# Designing a nanobody against oxidized purine nucleoside triphosphate hydrolase

This site on oxidized purine nucleoside triphosphate hydrolase, from the Parcubacteria group, posed a problem of mixed chemistry. Aromatic rings lay among acidic and basic side chains, so a binder had to cover oily surface while accommodating charges that are costly to take out of water. The structures here were generated by a model, and every effect on binding was predicted from them rather than measured.

Target sequence: MRKVLTLCLAIQDGRLLLGMKKRGFGARWWNGFGGKIEEGETIEEAAKRETQEECGIVIRSMEGVGIHEFRFDSKPEEILEVHVFRVDTFEGEPIETEEMRPQWFVFAEIPYDTMWPDDRYWIPLFLAGKKFRTKFLFGAGDVILEKEILEVENLTMDG

Starting nanobody: QVQLVESGGGLVQPGGSLRLSCAASGFTISYYDVNWYRQVPGQGLEWVTSINTKGYTSYADSVKGRFTVSRDNPKSTVSLQMNSLKPEDTGVYYCMALSGRNIFDEHWGQGTQVTVSS

Modelled complex:
């Protein structure tokens, strides 16, 4: 089975916007904003809706910059596909919601130790303005067993 | 064989306390975020609390200050201390373990009944 999620990350004034997940799956981890695609939505519509719901900002422009493929040794037929967007322009200020507590981080202070373990491998490419496709194979305890990180010129390249 | 078993439910008067336990066997609980949900009569499942693999906790607003979740990884258990119980806390309480990044690897217990009634 393939599950598709969205992930939005905004950069402003040399800082990255993250949210502390307050409840549910991934609670107490810092992450970008996103979630599942609802019936009848495009991926882009879902990304904008989830970001507004989670931190209140209204995305005006964004660009797809990455696609993750996550696989798991305990369930090798299951694939988690995450579409990563760079938020270029938005309206409003990030606000705390019942889902997320947003915070701006200077790049050197990004809290990788309280984020998903793959983030330290691809976020530097994101901050450098690169596009990427990744594959990660996870074992028990979120140990990365295999990784492939490919910088690409565009995301339509199948890998 | 992978299993989560809840225990410690029962009948308690308003203002009373209960301590629920979630015991894991057949897998390494320390690799899992553990969540408590409850099914309130006439409603769907409601998230109650979570404790992640690093021990960080979060709580639904309705239980903050009254409930405390903790984990004992050597004993393969997660506990939910419920104080100042209200009739609104009545329901079947489930623990659920999620393997962090692997959203496909989740385990549910069968539930334990909590009834808060005079």
């Amino acid at each position: 089975m393939r599950k598709v999620l969205t992930l939005c990350l905004a950069i402003q004034d040399g800082r990255l916007l993250l949210g502390m997940k307050k409840r549910g799956f991934g609670a107490r981890w810092w992450n970008g904003f996103g979630g599942k695609i609802e019936e009848g939505e495009t991926i882009e519509e879902a990304a904008k809706r989830e970001t507004q719901e989670e931190c209140g900002i209204v995305i005006r422009s964004m660009e797809g910059v990455g696609i993750h493929e996550f696989r798991f040794d305990s369930k090798p037929e299951e694939i988690l596909e995450v579409h990563v967007f760079r938020v270029d322009t938005f309206e409003g200020e990030p606000i705390e919601t019942e889902e997320m507590r947003p915070q701006w981080f200077v790049f050197a202070e990004i809290p990788y130790d309280t984020m998903w373990p793959d983030d330290r491998y691809w976020i530097p490419l994101f901050l450098a303005g690169k596009k990427f496709r990744t594959k990660f194979l996870f074992g028990a305890g979120d140990v990365i067993l295999e990784k492939e990180i490919l910088e690409v010129e565009n995301l339509t390249m199948d890998g | 064989q992978v299993q989560l078993v809840e225990s410690g439910g029962g009948l308690v008067q308003p203002g009373g306390s209960l301590r629920l336990s979630c015991a894991a066997s057949g897998f390494t609980i320390s690799y899992y975020d553990v969540n408590w949900y409850r099914q309130v009569p006439g409603q769907g499942l409601e998230w109650v609390t979570s404790i992640n693999t690093k021990g960080y906790t979060s709580y639904a607003d309705s239980v903050k200050g009254r409930f405390t979740v903790s984990r004992d990884n050597p004993k393969s258990t997660v506990s939910l201390q419920m104080n100042s119980l209200k009739p609104e806390d009545t329901g079947v309480y489930y623990c659920m373990a999620l393997s962090g990044r692997n959203i496909f690897d989740e385990h549910w217990g069968q539930g334990t009944q909590v009834t808060v009634s005079s």

Residues are numbered sequentially along each chain, not by an antibody scheme. Initially, the binder's third complementarity-determining region (CDR3) met the target's Phe25, Phe70, Phe72, Trp116 and Phe138, while CDR2 lay against the target's Arg28 and Trp29. Each step altered the parent, meaning the best design up to that point.

1. The D105K variant was predicted to bind far more weakly than the parent. The binder's Asp105, in CDR3, had grazed the target's Ser74 and Lys75, and with lysine there the nanobody could not be placed reliably. Repulsion from Lys75 was a plausible cause, and the change was dropped.

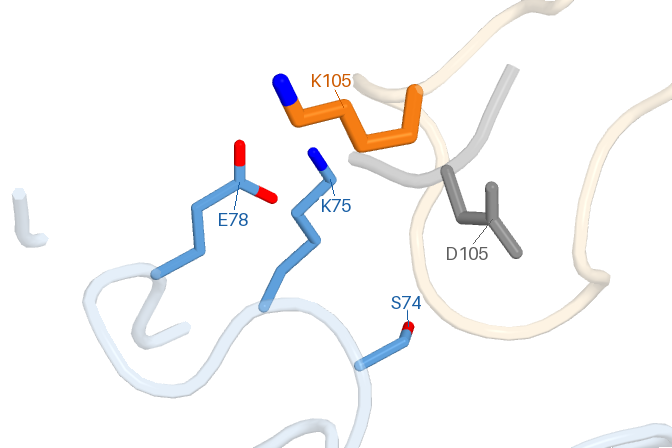
D105K beside the target's Ser74, Lys75 and Glu78, with the old side chain in gray, the new in orange and target residues in blue. Each close-up shows one of several predicted models, with close polar atoms joined by dashes; some don't hold up in repeat predictions, and the text doesn't count them.

2. Were D105N adopted, the prediction ran, the target would be held more weakly. Again no dependable complex emerged. Asparagine keeps roughly the shape of aspartate without its charge, which suggested that a negative charge near the target's Lys75 was useful despite the light contact. Asp105 stayed.

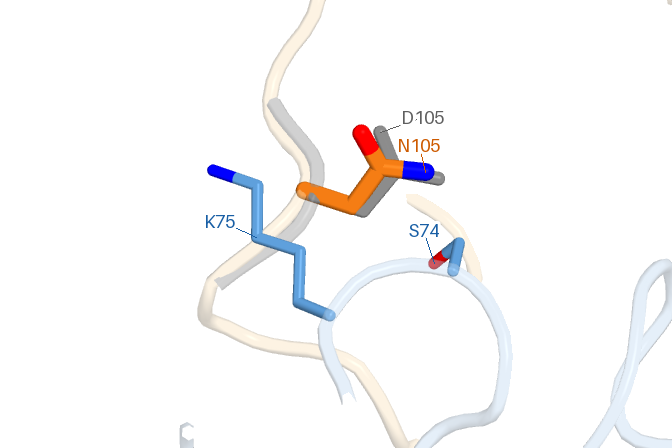
D105N with the target's Ser74 and Lys75.

3. Introducing S50N/S58R/R101P/I103L brought a large decline in predicted binding and left the binding orientation uncertain. In the parent's CDR3, Arg101 had rested against the target's Phe70, Phe72, Trp116 and Phe138, with a salt bridge to Asp118 and a backbone hydrogen bond to Asp142, while Ile103 met the target's Lys3, Phe25 and Leu80. In CDR2, Ser58 had hydrogen-bonded to the backbone of the target's Lys22, and Ser50 made only slight contact. Proline could have distorted CDR3, but no single change could be blamed, and all were discarded.

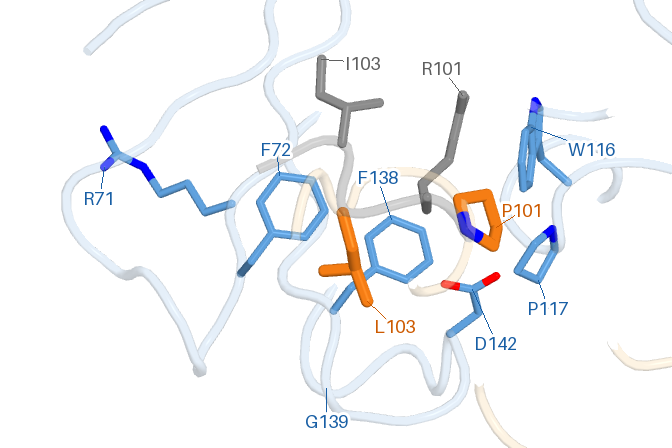
R101P and I103L laid onto the parent's pose, with target residues including Phe72, Trp116, Phe138 and Asp142.

4. Assessed for binding, K54G was predicted to be about as strong as the parent. The binder's Lys54, in CDR2, had leaned on the target's Trp29 and hydrogen-bonded to the backbone of Asp113, whereas glycine made no lasting contact. Those interactions apparently added little, perhaps because pinning down a flexible lysine has its own cost. The parent was kept.

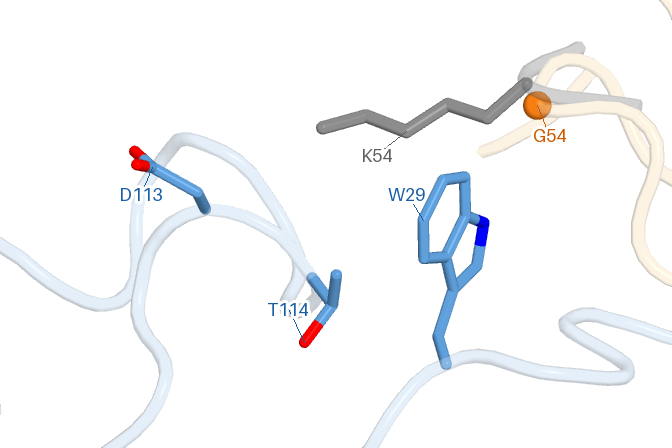
K54G with the target's Trp29, Asp113 and Thr114.

5. Set against the parent, I29L/L98D bound more weakly in the model. Binder position 29, in CDR1, made no stable target contact with either side chain. In CDR3, Asp98 still met the target's Phe25, as leucine had, but a carboxylate is a poor partner for a nonpolar ring. That was the likelier cause, although the pair was tested and rejected together.

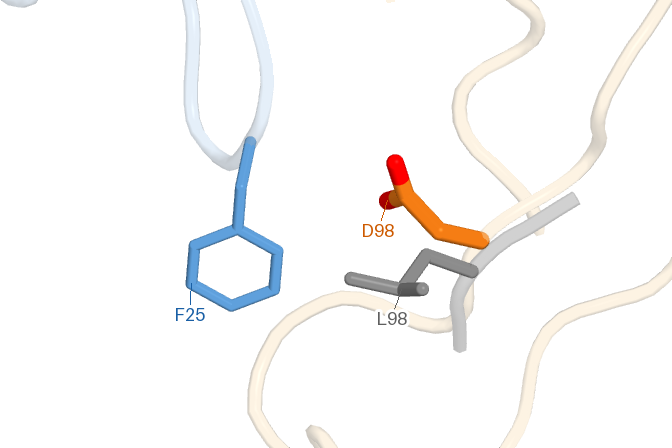
L98D with the target's Phe25.

6. With Y56L/L98D adopted, the target was expected to be held more weakly. The binder's Tyr56, in CDR2, had lain against the target's Arg28, and Leu98 against the target's Phe25, but the variant gave no trustworthy structure to compare. Suspicion again fell on the aspartate, and the parent remained.

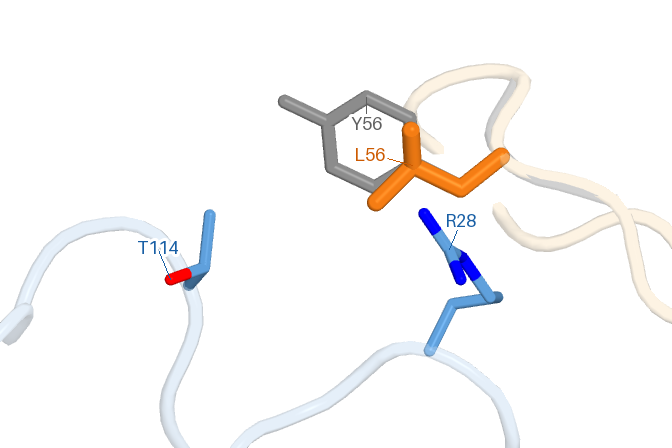
Y56L from the paired variant, laid onto the parent's pose with the target's Arg28 and Thr114.

7. Introducing Y56L alone produced essentially no shift in predicted binding. Leucine took over the contact with the target's Arg28, so the aromatic ring seemed dispensable. This also pointed to L98D as the source of the loss in step 6. The parent was retained.

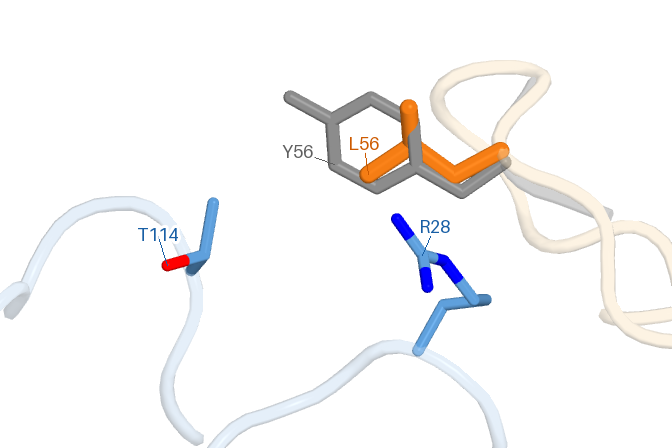
Y56L with the target's Arg28 and Thr114.

8. When S30K/N35S/Y56L/T57D was assessed, it was predicted to bind more strongly, and it became the parent. In CDR2, Thr57 had only brushed the target's Arg28; Asp57 hydrogen-bonded to it through the binder's backbone, while Leu56 stayed against it. In CDR1, position 30 remained without stable contact, and position 35 lost a faint touch on the target's Gly24. Elsewhere, the binder's Asp33 and Ser50 gained hydrogen bonds to the target's Trp29 and Gly24 backbone, respectively, while the binder's Ile103 left the target's Phe25. An acid near Arg28 may have helped, but the credit belonged to the whole set.

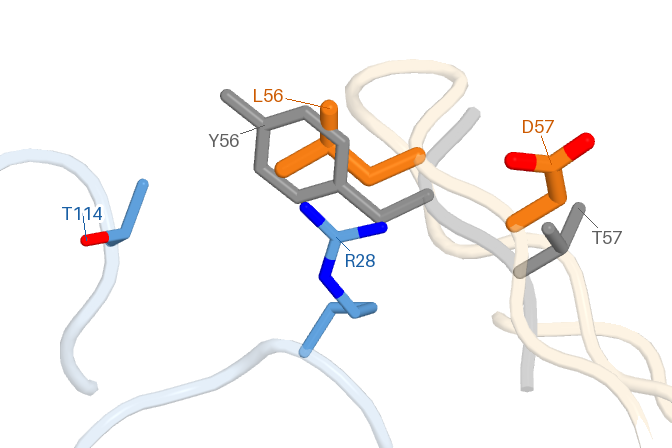
Y56L and T57D with the target's Arg28 and Thr114.

9. Compared with this new parent, N102L was predicted to bind far more weakly. The binder's Asn102, in CDR3, had touched the target's Phe72 and hydrogen-bonded to Ser74. Leucine is similar in size, but its side chain cannot make that bond, which may explain why no convincing complex formed. Asn102 stayed.

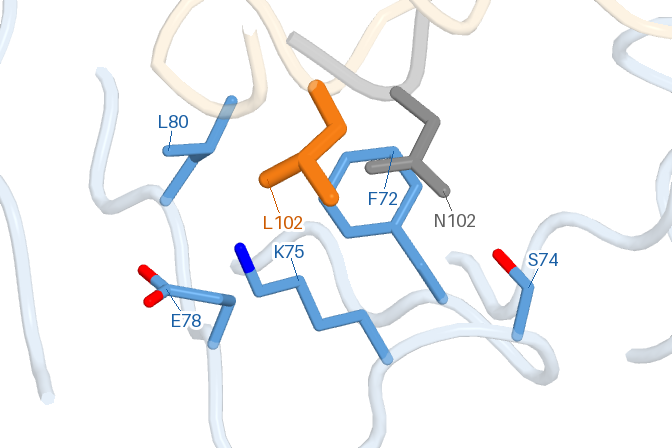
N102L with the target's Phe72, Ser74, Lys75, Glu78 and Leu80.

10. With S99A adopted, the target was predicted to be held more tightly, and the change was carried forward. Serine and alanine at this CDR3 position both merely skimmed the target's Asp142. The hydrogen bonds recently gained by the binder's Asp33 and Ser50 disappeared, as did contact between its framework Trp47 and the target's Gly24. The contacts did not explain the gain.

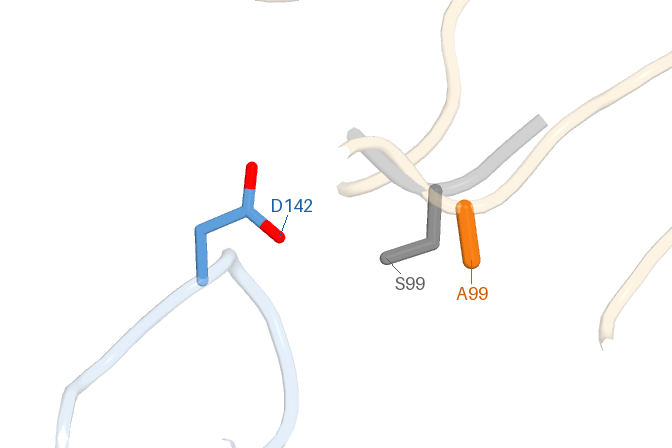
S99A with the target's Asp142.

11. Introducing G100S gave a decline in predicted binding. The binder's Gly100, in CDR3, had lightly touched the target's Phe25, Trp116 and Asp142, and serine added a hydrogen bond to Asp142. Glycine permits backbone angles that other residues resist, so loop strain may have outweighed the new bond. Glycine was kept.

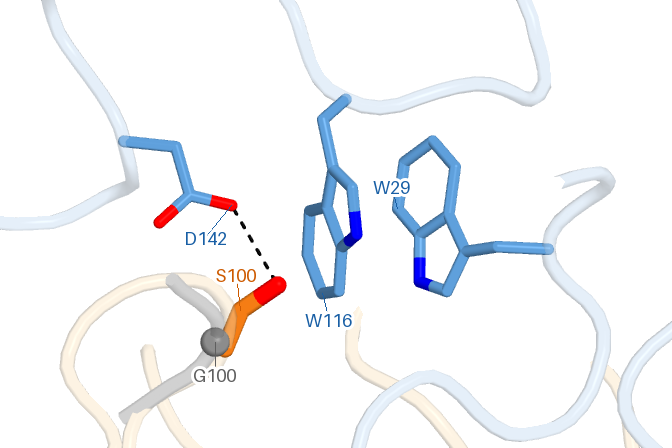
G100S with the target's Trp29, Trp116 and Asp142.

12. On assessment, R101V was predicted to bind far less strongly than the parent, and it was rejected. No reliable placement was found. Short, branched valine probably could not reach across the target's aromatic cluster as the binder's Arg101 had, and it offered no salt bridge to the target's Asp118.

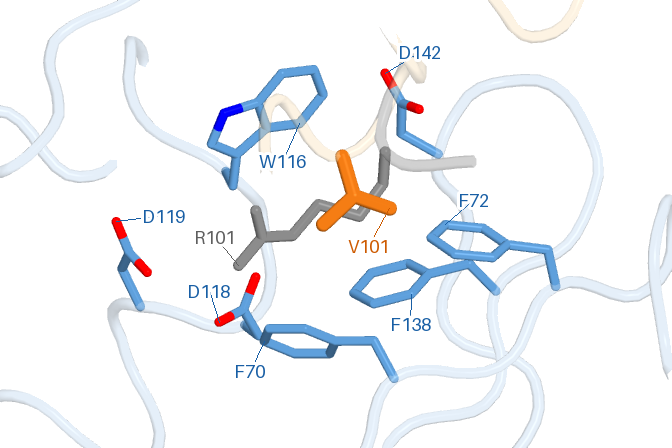
R101V with target residues including Phe70, Phe72, Trp116, Asp118 and Phe138.

13. Next to the parent, N52Y/T53A/K54Y/D105W bound far more weakly in the model, which settled on no clear arrangement. The binder's Asn52, Thr53 and Lys54 had bordered the target's Trp29, and Asp105 had sat near the target's Lys75. Crowding by the larger rings and loss of the acid were both possible causes, but they could not be separated. None of the changes was kept.

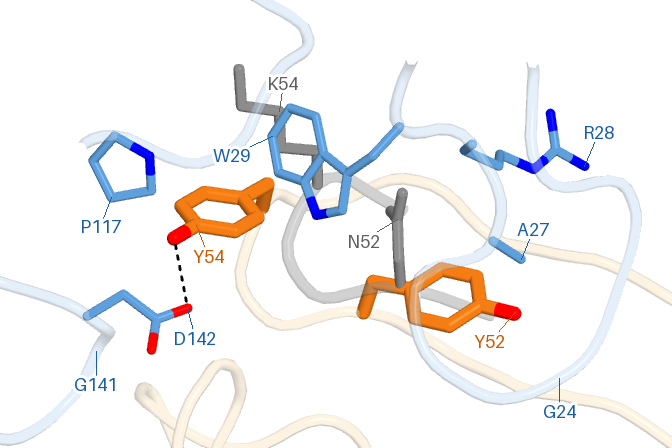
K54Y and N52Y with target residues including Ala27, Arg28 and Trp29.

14. Were R101M adopted, the model indicated, the target would be held more tightly, so this variant became the parent. Met101 gave up the salt bridge to the target's Asp118 but kept the contacts with Phe70, Phe72, Trp116 and Phe138. It also preserved the backbone hydrogen bond to the target's Asp142 and now rested against that residue. Read alongside valine, this suggested that the pocket rewarded a long, flexible, nonpolar chain more than a charge.

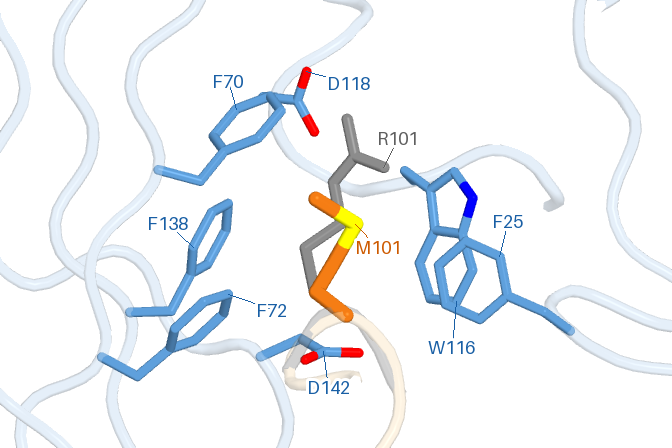
R101M with target residues including Phe70, Phe72, Trp116, Asp118, Phe138 and Asp142.

15. Introducing E106Y lowered predicted binding. Neither side chain at this CDR3 position made consistent contact with the target, so the contacts offered no explanation. The binder kept Glu106.

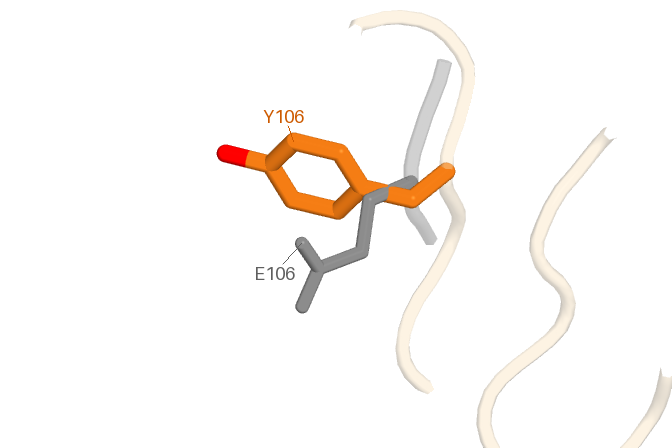
E106Y, with no target residue close enough to be drawn.

16. Assessed for binding, L56I/S58G was predicted to be stronger than the parent and was adopted. In CDR2, Ile56 kept the contact with the target's Arg28 and also reached Thr114. Gly58 lost serine's hydrogen bond to the target's Lys22 backbone and only grazed Arg28. Meanwhile the binder's Asp33 settled against the target's Trp29 and regained its hydrogen bond, and the binder's Trp47 met the target's Lys22. The pair may have let this face sit closer, though neither change was tested alone.

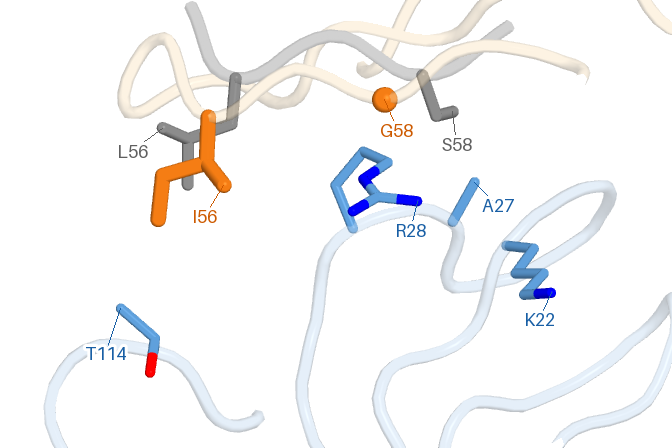
L56I and S58G with the target's Lys22, Ala27, Arg28 and Thr114.

The best design overall came from step 16 and carried S30K/N35S/Y56I/T57D/S58G/S99A/R101M. It was predicted to bind far better than the starting nanobody, and its interface was modelled with confidence.

Final sequence: QVQLVESGGGLVQPGGSLRLSCAASGFTIKYYDVSWYRQVPGQGLEWVTSINTKGIDGYADSVKGRFTVSRDNPKSTVSLQMNSLKPEDTGVYYCMALAGMNIFDEHWGQGTQVTVSS

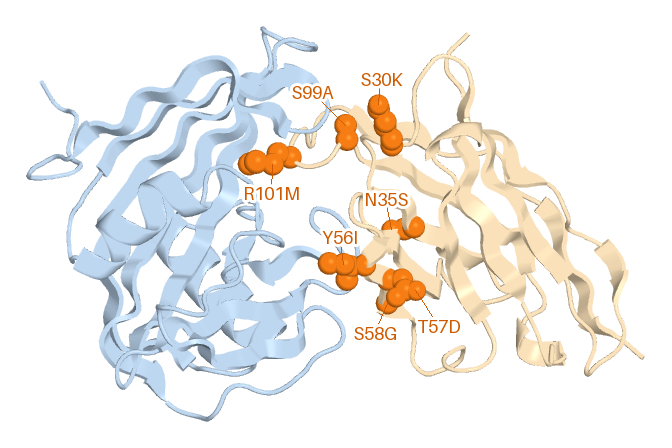
The whole final complex, with the target in pale blue, the binder in pale orange and side chains that differ from the start as orange spheres.

The predictions favored a binder anchored by CDR3. They preferred a long, flexible side chain at position 101, with methionine the best tried, among the target's Phe70, Phe72, Trp116 and Phe138. Beside it they favored polar Asn102 facing the target's Ser74, nonpolar Leu98 on the target's Phe25, small Ala99 and Gly100, and acidic Asp105 and Glu106. The binder's Ile103 and Phe104 covered the target's Lys3 and Leu80, although neither was tested alone. Around the target's Arg28 and Trp29, the favored CDR2 combined Ile56, Asp57 and Gly58, each gained as part of a group.

The predictions argued against a short, branched residue at binder position 101, an acid at 98, serine at 100, leucine at 102, tyrosine at 106, and removing or reversing the charge at 105. Overall, they appeared to value a side chain's fit above the mere presence of a hydrogen bond or salt bridge.